The starting design is a 74-residue minibinder that lies along an exposed strand of its target, a tail protein from a viral metagenome, and rests two helices on the neighbouring surface.

Target sequence: MPTSTIRIFKNKQVGKNASITPGTPVYLGKVGPDARFWMDASWAGSGAIKIVQRICDTPEGTYYQPSTAVATTIVASMAAGRNRFSASLVGSEWFKPRVVEKNIATGTIDLTMIIRY

Starting binder sequence: QKQIRSLKKILKYLEKLIKKQKKKLSEDEIAKVPLKINSDGSIYVVLDDDSPPSKYANLLHNYYIAQNQLKQLQ

Folding the sequences together gives this model.
């Protein structure tokens, strides 16, 4: 199975108390619950950010954060800096991460996703 | 099987979008499509700013993944 490296946001602004998400979803396919992904996140801002999984069974449906006991938050809070995070995929076919600025100040995000299918 | 039918539907959907998105690209933009498939089969793709070449690259990536998964089931 191939490894995909997907640069989701290239130095993209996130306004104060705003969120961004890619316009085009990532197809995960029928990956099992053991599939792995990592996120390299670089945040430049005086505030903090949150990064969540959003999923849908269809590519053009309304994407939602899973509300199960399985952790769906990739990053609960990240201050300025660079970190790599990992989490289990929730098992839906279509995926759009969301970056949320936690109501402090505009900042800039560089976000890369690495998937091992 | 149900999963094979689902993947075939996804491939048809992606083929439609790939055709549509390609019409939005000039020859110069096609050369700049930010998708690379390495010799070991790994893929690099950029979705940045949802530009027309990046959208096309993501559709090709999604198609490649769906196609590979279908091959594994057949």
């Amino acid at each position: 199975m191939p490894t995909s490296t997907i640069r989701i946001f290239k130095n993209k602004q996130v306004g104060k108390n705003a969120s961004i998400t890619p316009g085009t979803p990532v197809y995960l396919g029928k990956v099992g619950p053991d599939a792995r992904f990592w996120m390299d996140a670089s945040w430049a801002g005086s505030g903090a950010i949150k990064i969540v999984q959003r999923i849908c069974d269809t590519p053009e449906g309304t994407y939602y954060q899973p509300s199960t006991a399985v952790a769906t938050t990739i990053v609960a809070s990240m201050a300025a800096g660079r970190n790599r995070f990992s989490a289990s995929l929730v098992g839906s076919e279509w995926f759009k991460p969301r970056v949320v600025e936690k109501n402090i100040a505009t900042g800039t995000i560089d976000l890369t996703m690495i998937i091992r299918y | 099987q149900k999963q094979i039918r689902s993947l075939k539907k996804i491939l048809k959907y992606l083929e439609k979008l790939i055709k549509k998105q390609k019409k939005k690209l000039s020859e110069d933009e096609i050369a700049k499509v930010p998708l690379k498939i390495n010799s070991d089969g790994s893929i690099y793709v950029v979705l940045d700013d949802d530009s027309p070449p990046s959208k096309y690259a993501n559709l090709l990536h999604n198609y490649y993944i769906a196609q590979n998964q279908l091959k594994q089931l057949q």

All structures and binding outcomes described here are computational predictions, and none has been measured.

The binder's second strand pairs with the target's edge, with I43 and V45 making backbone hydrogen bonds to target T3, T5 and R7. The following loop reaches target K10 and G23. The third helix meets target S4 and I6 and follows the loop from T24 to K30, while the first helix touches target Y27, W94, P59 and E60. Each mutant alters the binder, starting from the best design so far, and is compared with that design.

## Mutant 1: I10->T

I10->T leaves the modelled interaction about as strong as before. In the first helix, isoleucine lies against the target's aromatic Y27 and W94. The smaller, more polar threonine still touches both, and binder L7 now settles against Y27, which may explain the tolerance. The mutation is not carried forward.

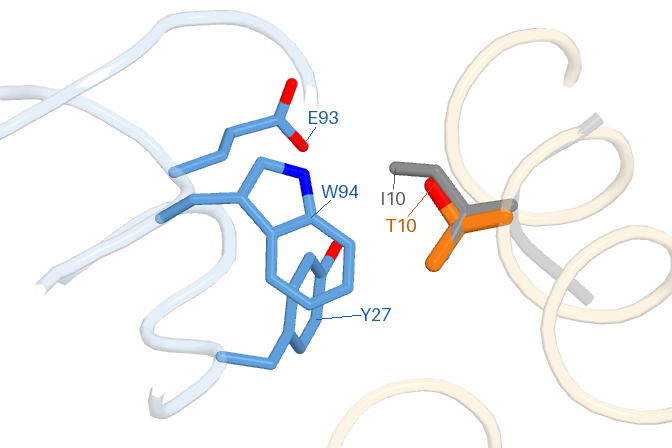
I10->T beside target Y27, E93 and W94, with the old side chain in gray, the new one in orange and target residues in blue. In every panel, a dashed line is a polar contact in that particular model; the text goes by what most predictions agree on, which may be fewer bonds.

## Mutant 2: V45->D

With V45->D, the modelled interaction gets much weaker. Valine sits in the middle of the paired strand, bonding through its backbone to target T5 and R7 while its side chain meets I6. The mutant cannot be placed reliably on the target. Aspartate forms strands poorly and is costly to bury beside a hydrocarbon side chain, so it probably disrupts both roles. Valine stays.

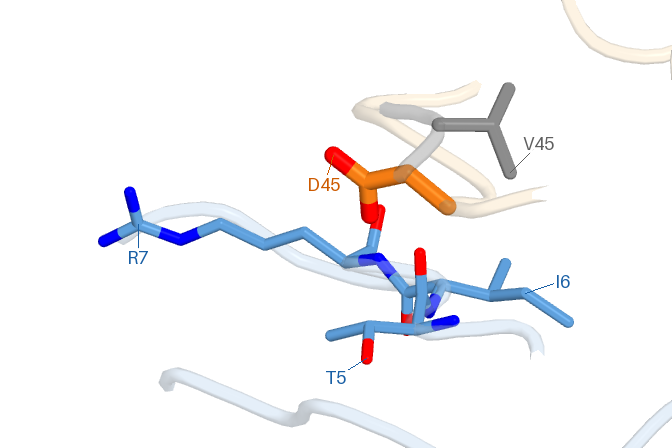
V45->D superimposed on the earlier design's pose, with target T5, I6 and R7.

## Mutant 3: I43->Y

The modelled interaction weakens with I43->Y. This strand position originally makes backbone hydrogen bonds to target T3 and T5. Tyrosine keeps the T5 pairing and adds contacts with target S4 and I6, but the T3 pairing disappears and binder H61 stops packing against S4. The large ring appears to find room at the expense of the existing fit, and isoleucine is retained.

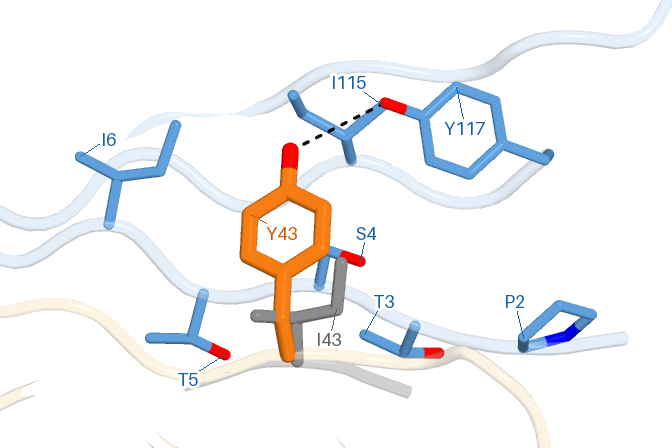
I43->Y among target residues P2 to I6, I115 and Y117.

## Mutant 4: N68->L

N68->L makes the modelled interaction stronger. Asparagine, late in the third helix, only grazes target P2, whereas leucine rests against both M1 and P2. These nonpolar side chains plausibly suit a hydrocarbon partner better than an amide. Contacts also shift along the binder's strand and loop, so the gain may not be wholly local. This mutant becomes the best design so far.

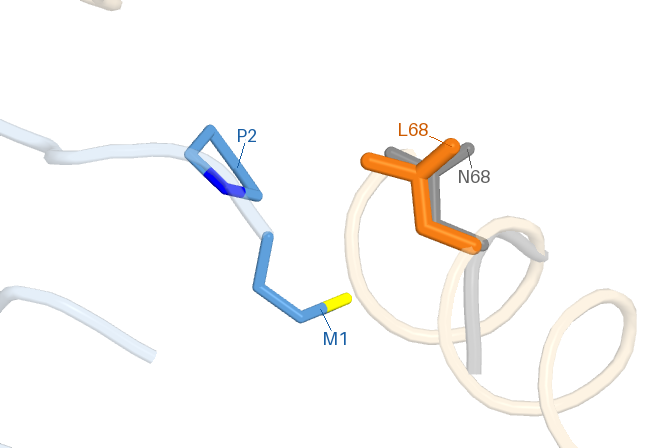
N68->L next to target M1 and P2.

## Mutant 5: I43->D/Y44->L

The double mutation I43->D/Y44->L greatly weakens the modelled interaction. Beforehand, binder I43 pairs with target T3 and T5 and touches P2 and S4, while binder Y44 lies against T5. Afterwards, no dependable arrangement of the complex emerges. A charge in the paired strand is a likely cause, although this mutant alone cannot separate the two mutations. Neither is kept.

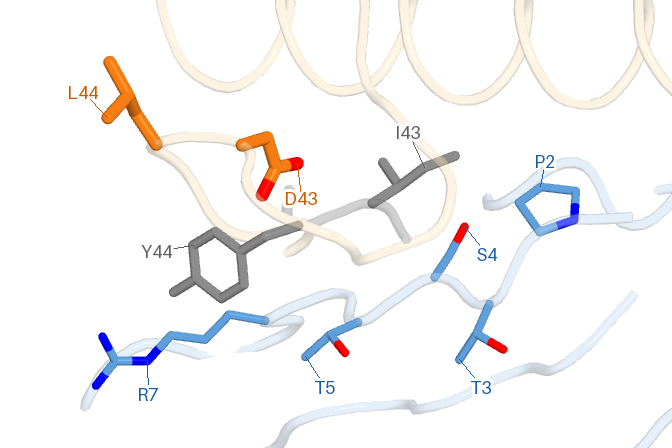
I43->D/Y44->L overlaid on the earlier design's pose, with target P2 to T5 and R7.

## Mutant 6: Y56->A

After Y56->A, the strength of the modelled interaction is essentially unchanged. Neither tyrosine nor alanine makes a lasting target contact from this position in the third helix. A few contacts of the binder's loop rearrange, but the ring itself seems to contribute little to recognition. The best design so far keeps its tyrosine.

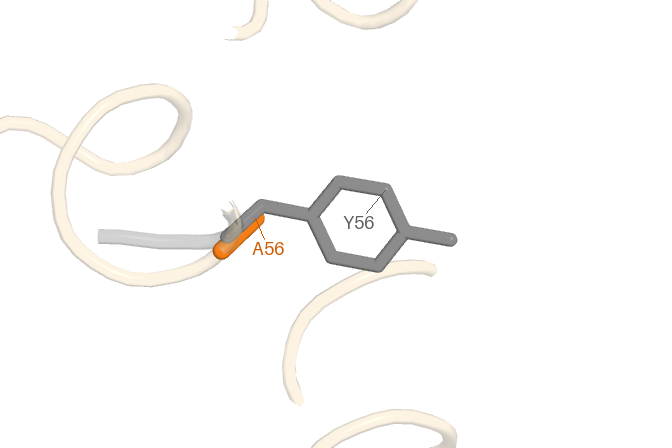
Y56->A, with no target residue near enough to be shown.

## Mutant 7: H61->N

H61->N gives a much weaker modelled interaction. From the third helix, histidine hydrogen-bonds to target S4 and fits against both S4 and I6. Asparagine preserves the hydrogen bond but loses the packing, and binder I10 also loses touch with target W94. New hydrogen bonds from binder S42 to target T3 do not compensate. The ring's shape therefore seems to matter beyond its polarity, and histidine remains.

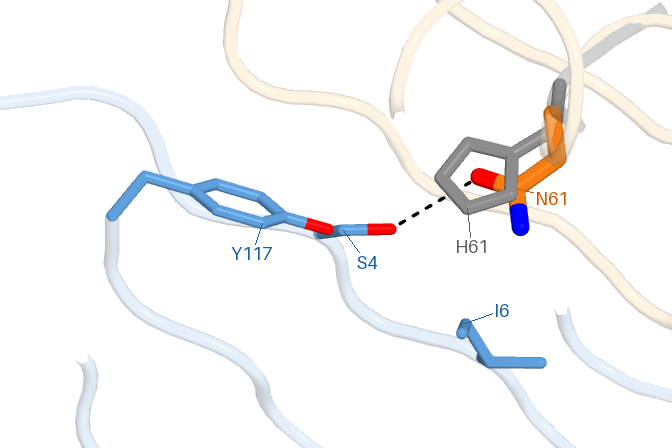
H61->N with target S4, I6 and Y117.

## Mutant 8: Y44->R/L68->K

The modelled interaction gets weaker with Y44->R/L68->K. On the strand, arginine touches target T5 as tyrosine did. On the helix, lysine reaches target M1 but gives up leucine's contact with P2. Losing that nonpolar fit would agree with the earlier benefit of leucine, though either mutation could contribute. Both are set aside.

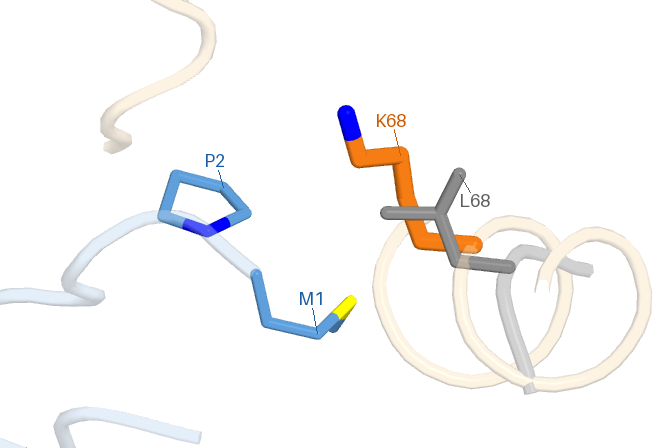
The L68->K mutation of this pair, beside target M1 and P2.

## Mutant 9: I43->D

On its own, I43->D makes the modelled interaction far weaker. Isoleucine supports backbone pairing with target T3 and T5 and touches P2 and S4; with aspartate, the binder has no trustworthy placement. This mutation is thus enough to produce a loss like that of mutant 5, while the effect of Y44->L remains unknown. A short, charged side chain probably suits neither the strand nor its surroundings, and I43 stays.

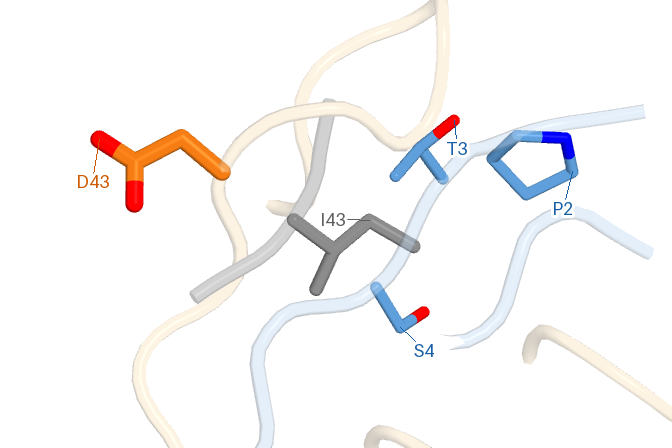
I43->D placed on the earlier design's pose, near target P2, T3 and S4.

## Mutant 10: D48->Y

D48->Y has no clear effect on the strength of the modelled interaction. In the loop after the paired strand, aspartate forms a salt bridge with target K12. Tyrosine instead lies along target R7, I8, F9 and K10, while binder L47 loses contact with target I8 and P22. The gains and losses may simply cancel, and the mutation is not adopted.

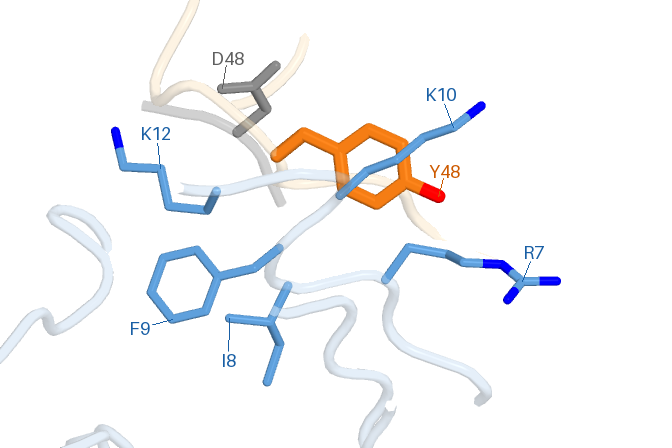
D48->Y alongside target R7 to K10 and K12.

## Mutant 11: L7->E/A66->V

With L7->E/A66->V, the modelled interaction holds steady. Leucine in the first helix only brushes target Y27; glutamate hydrogen-bonds to it but also brings a negative charge close to target E93. In the third helix, valine touches Y27 as alanine did. Repulsion may offset the new bond, although the individual effects are unresolved. Neither mutation goes forward.

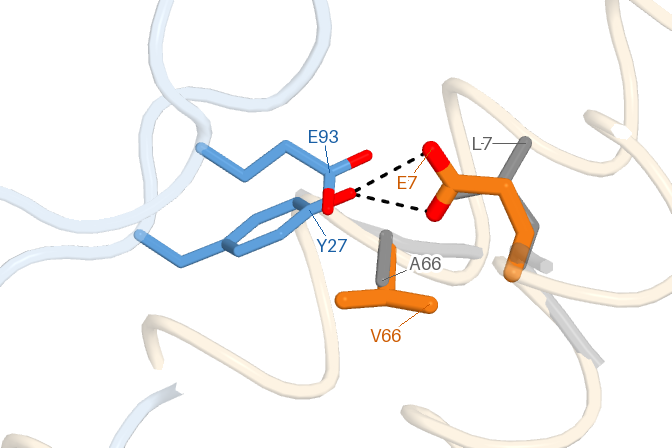
L7->E/A66->V near target Y27 and E93.

## Mutant 12: S6->R/N58->M

The modelled interaction gets stronger with S6->R/N58->M. Serine in the first helix scarcely reaches target E93, whereas arginine forms a salt bridge with it and hydrogen-bonds to the backbone of target D57. In the third helix, methionine gives up asparagine's bond to the backbone of target P25, keeps contact with T24 and extends to the hydrophobic I6 and V26.

Charge pairing, nonpolar packing or both could explain the gain, which comes despite lost contacts at binder D48 and D49. The two mutations enter the best design so far together.

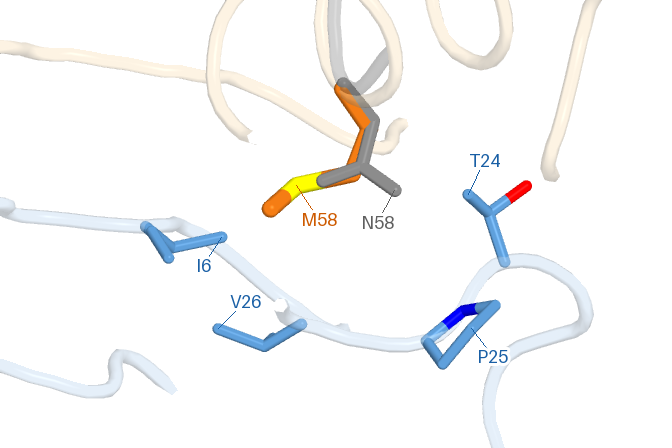
The N58->M mutation of this pair, with target I6, T24, P25 and V26.

## Mutant 13: L68->S

L68->S weakens the modelled interaction. Leucine rests against target P2, but the small, polar serine finds no stable partner. The binder also shifts on the target: its I43 loses the backbone pairing with T3 and T5, and its loop makes new contacts. This suggests that leucine helps hold that end of the interface in position. Leucine is retained.

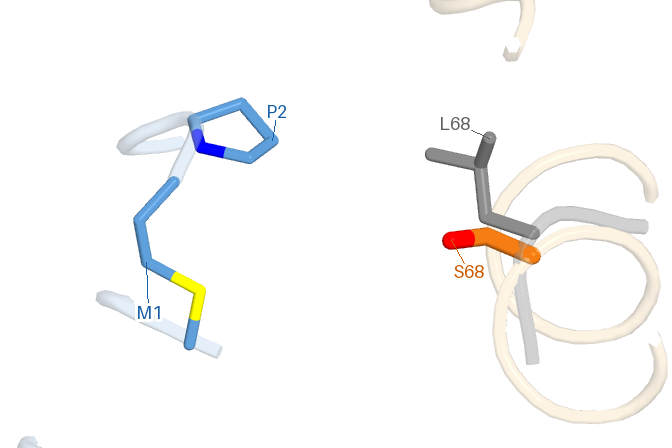
L68->S beside target M1 and P2.

## Mutant 14: H61->T

Under H61->T, the modelled interaction becomes weaker. Threonine touches target I6 but loses both the hydrogen bond and the packing that histidine makes with S4. Binder I43 and Q69 also lose their bonds to the backbones of target T3 and K30, respectively. Together with the asparagine result, this suggests that neither smaller side chain can supply histidine's combination of bulk and hydrogen bonding, so H61 stays.

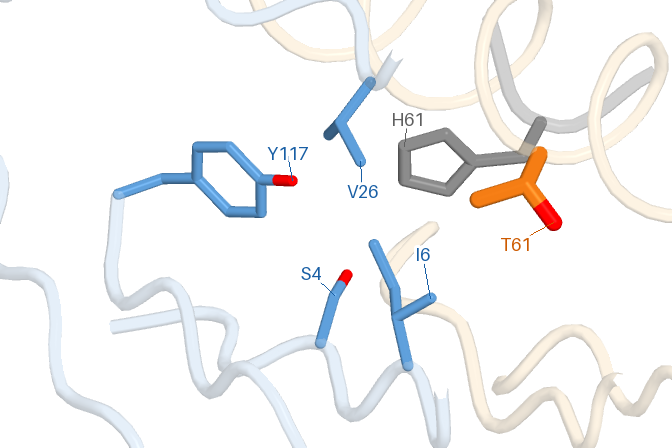
H61->T among target S4, I6, V26 and Y117.

## Mutant 15: V46->A

V46->A strengthens the modelled interaction. At this position at the end of the paired strand, both side chains touch target R7. The differences appear just beyond it, where binder D48 gains backbone hydrogen bonds with target R7 and I8, and binder D50 meets target G23. Although valine usually favors strands more than alanine does, a smaller side chain here may let the loop approach and extend the pairing. The mutation is carried forward.

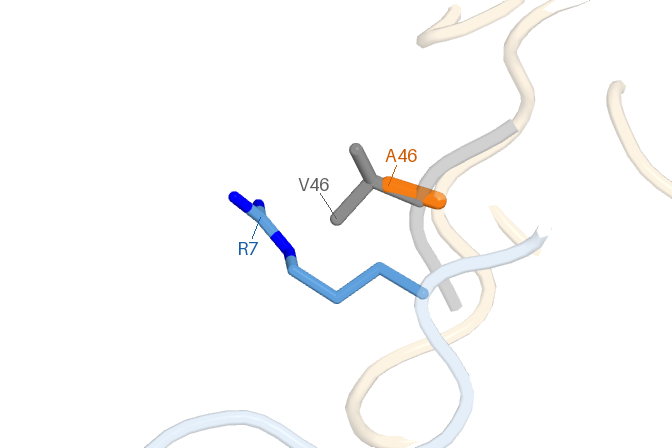
V46->A next to target R7.

## Mutant 16: Q69->Y

Q69->Y leaves the modelled interaction at much the same strength. Glutamine in the third helix touches target G29 and hydrogen-bonds to the backbones of L28 and K30. Tyrosine preserves these interactions and adds packing against target M1, Y27, K30 and Y117. The contacts do not explain why this brings no benefit. Glutamine is kept.

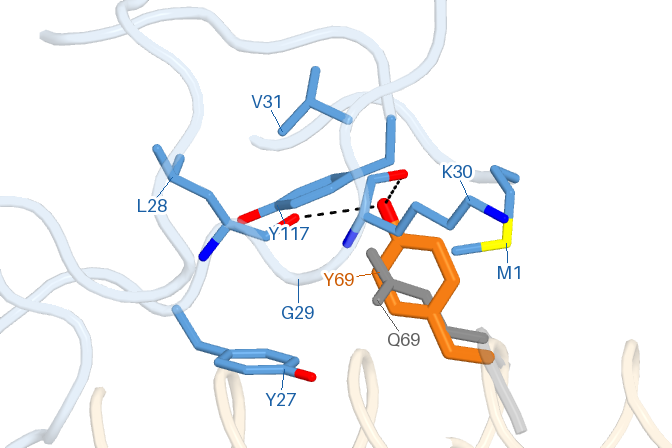
Q69->Y with target M1, Y27 to V31 and Y117.

## The resulting design

The best design overall is mutant 15, which carries S6->R/V46->A/N58->M/N68->L. Its modelled interaction is much stronger than that of the starting design, and its interface is predicted with confidence.

Final binder sequence: QKQIRRLKKILKYLEKLIKKQKKKLSEDEIAKVPLKINSDGSIYVALDDDSPPSKYAMLLHNYYIAQLQLKQLQ

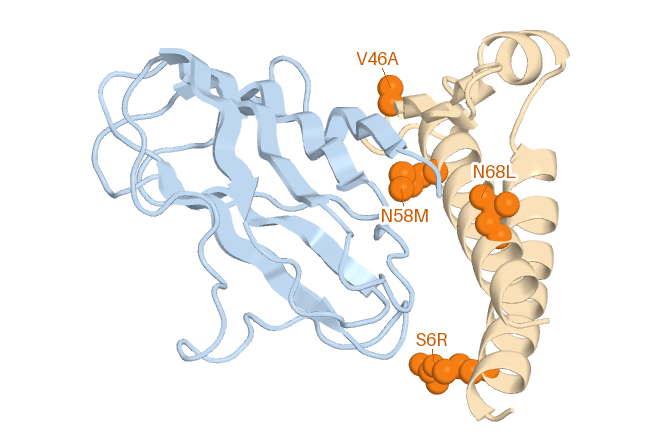
The whole final complex, with the target in pale blue, the binder in pale orange and side chains that differ from the start as orange spheres.

## What this target asks of a binder

The predictions favor a binder strand paired with the target's edge from T3 to I8. Branched, nonpolar side chains suit binder positions 43 and 45, while a small alanine at 46 goes with longer backbone pairing. In the third helix, they favor histidine at 61 against target S4 and a hydrophobic leucine at 68 against target P2. Arginine at 6, facing target E93, and methionine at 58, reaching target I6 and V26, are supported as a pair. Binder I10, N62, I65 and A66 surround target Y27 in the final model, although N62 and I65 are untested by mutation.

The predictions disfavor aspartate at binder position 43 or 45, a bulky tyrosine at 43, smaller polar residues at 61 and giving up the leucine at 68. Additional contact alone is no guarantee of improvement: tyrosine at binder position 48 or 69 touches more target residues without a clear gain in predicted binding.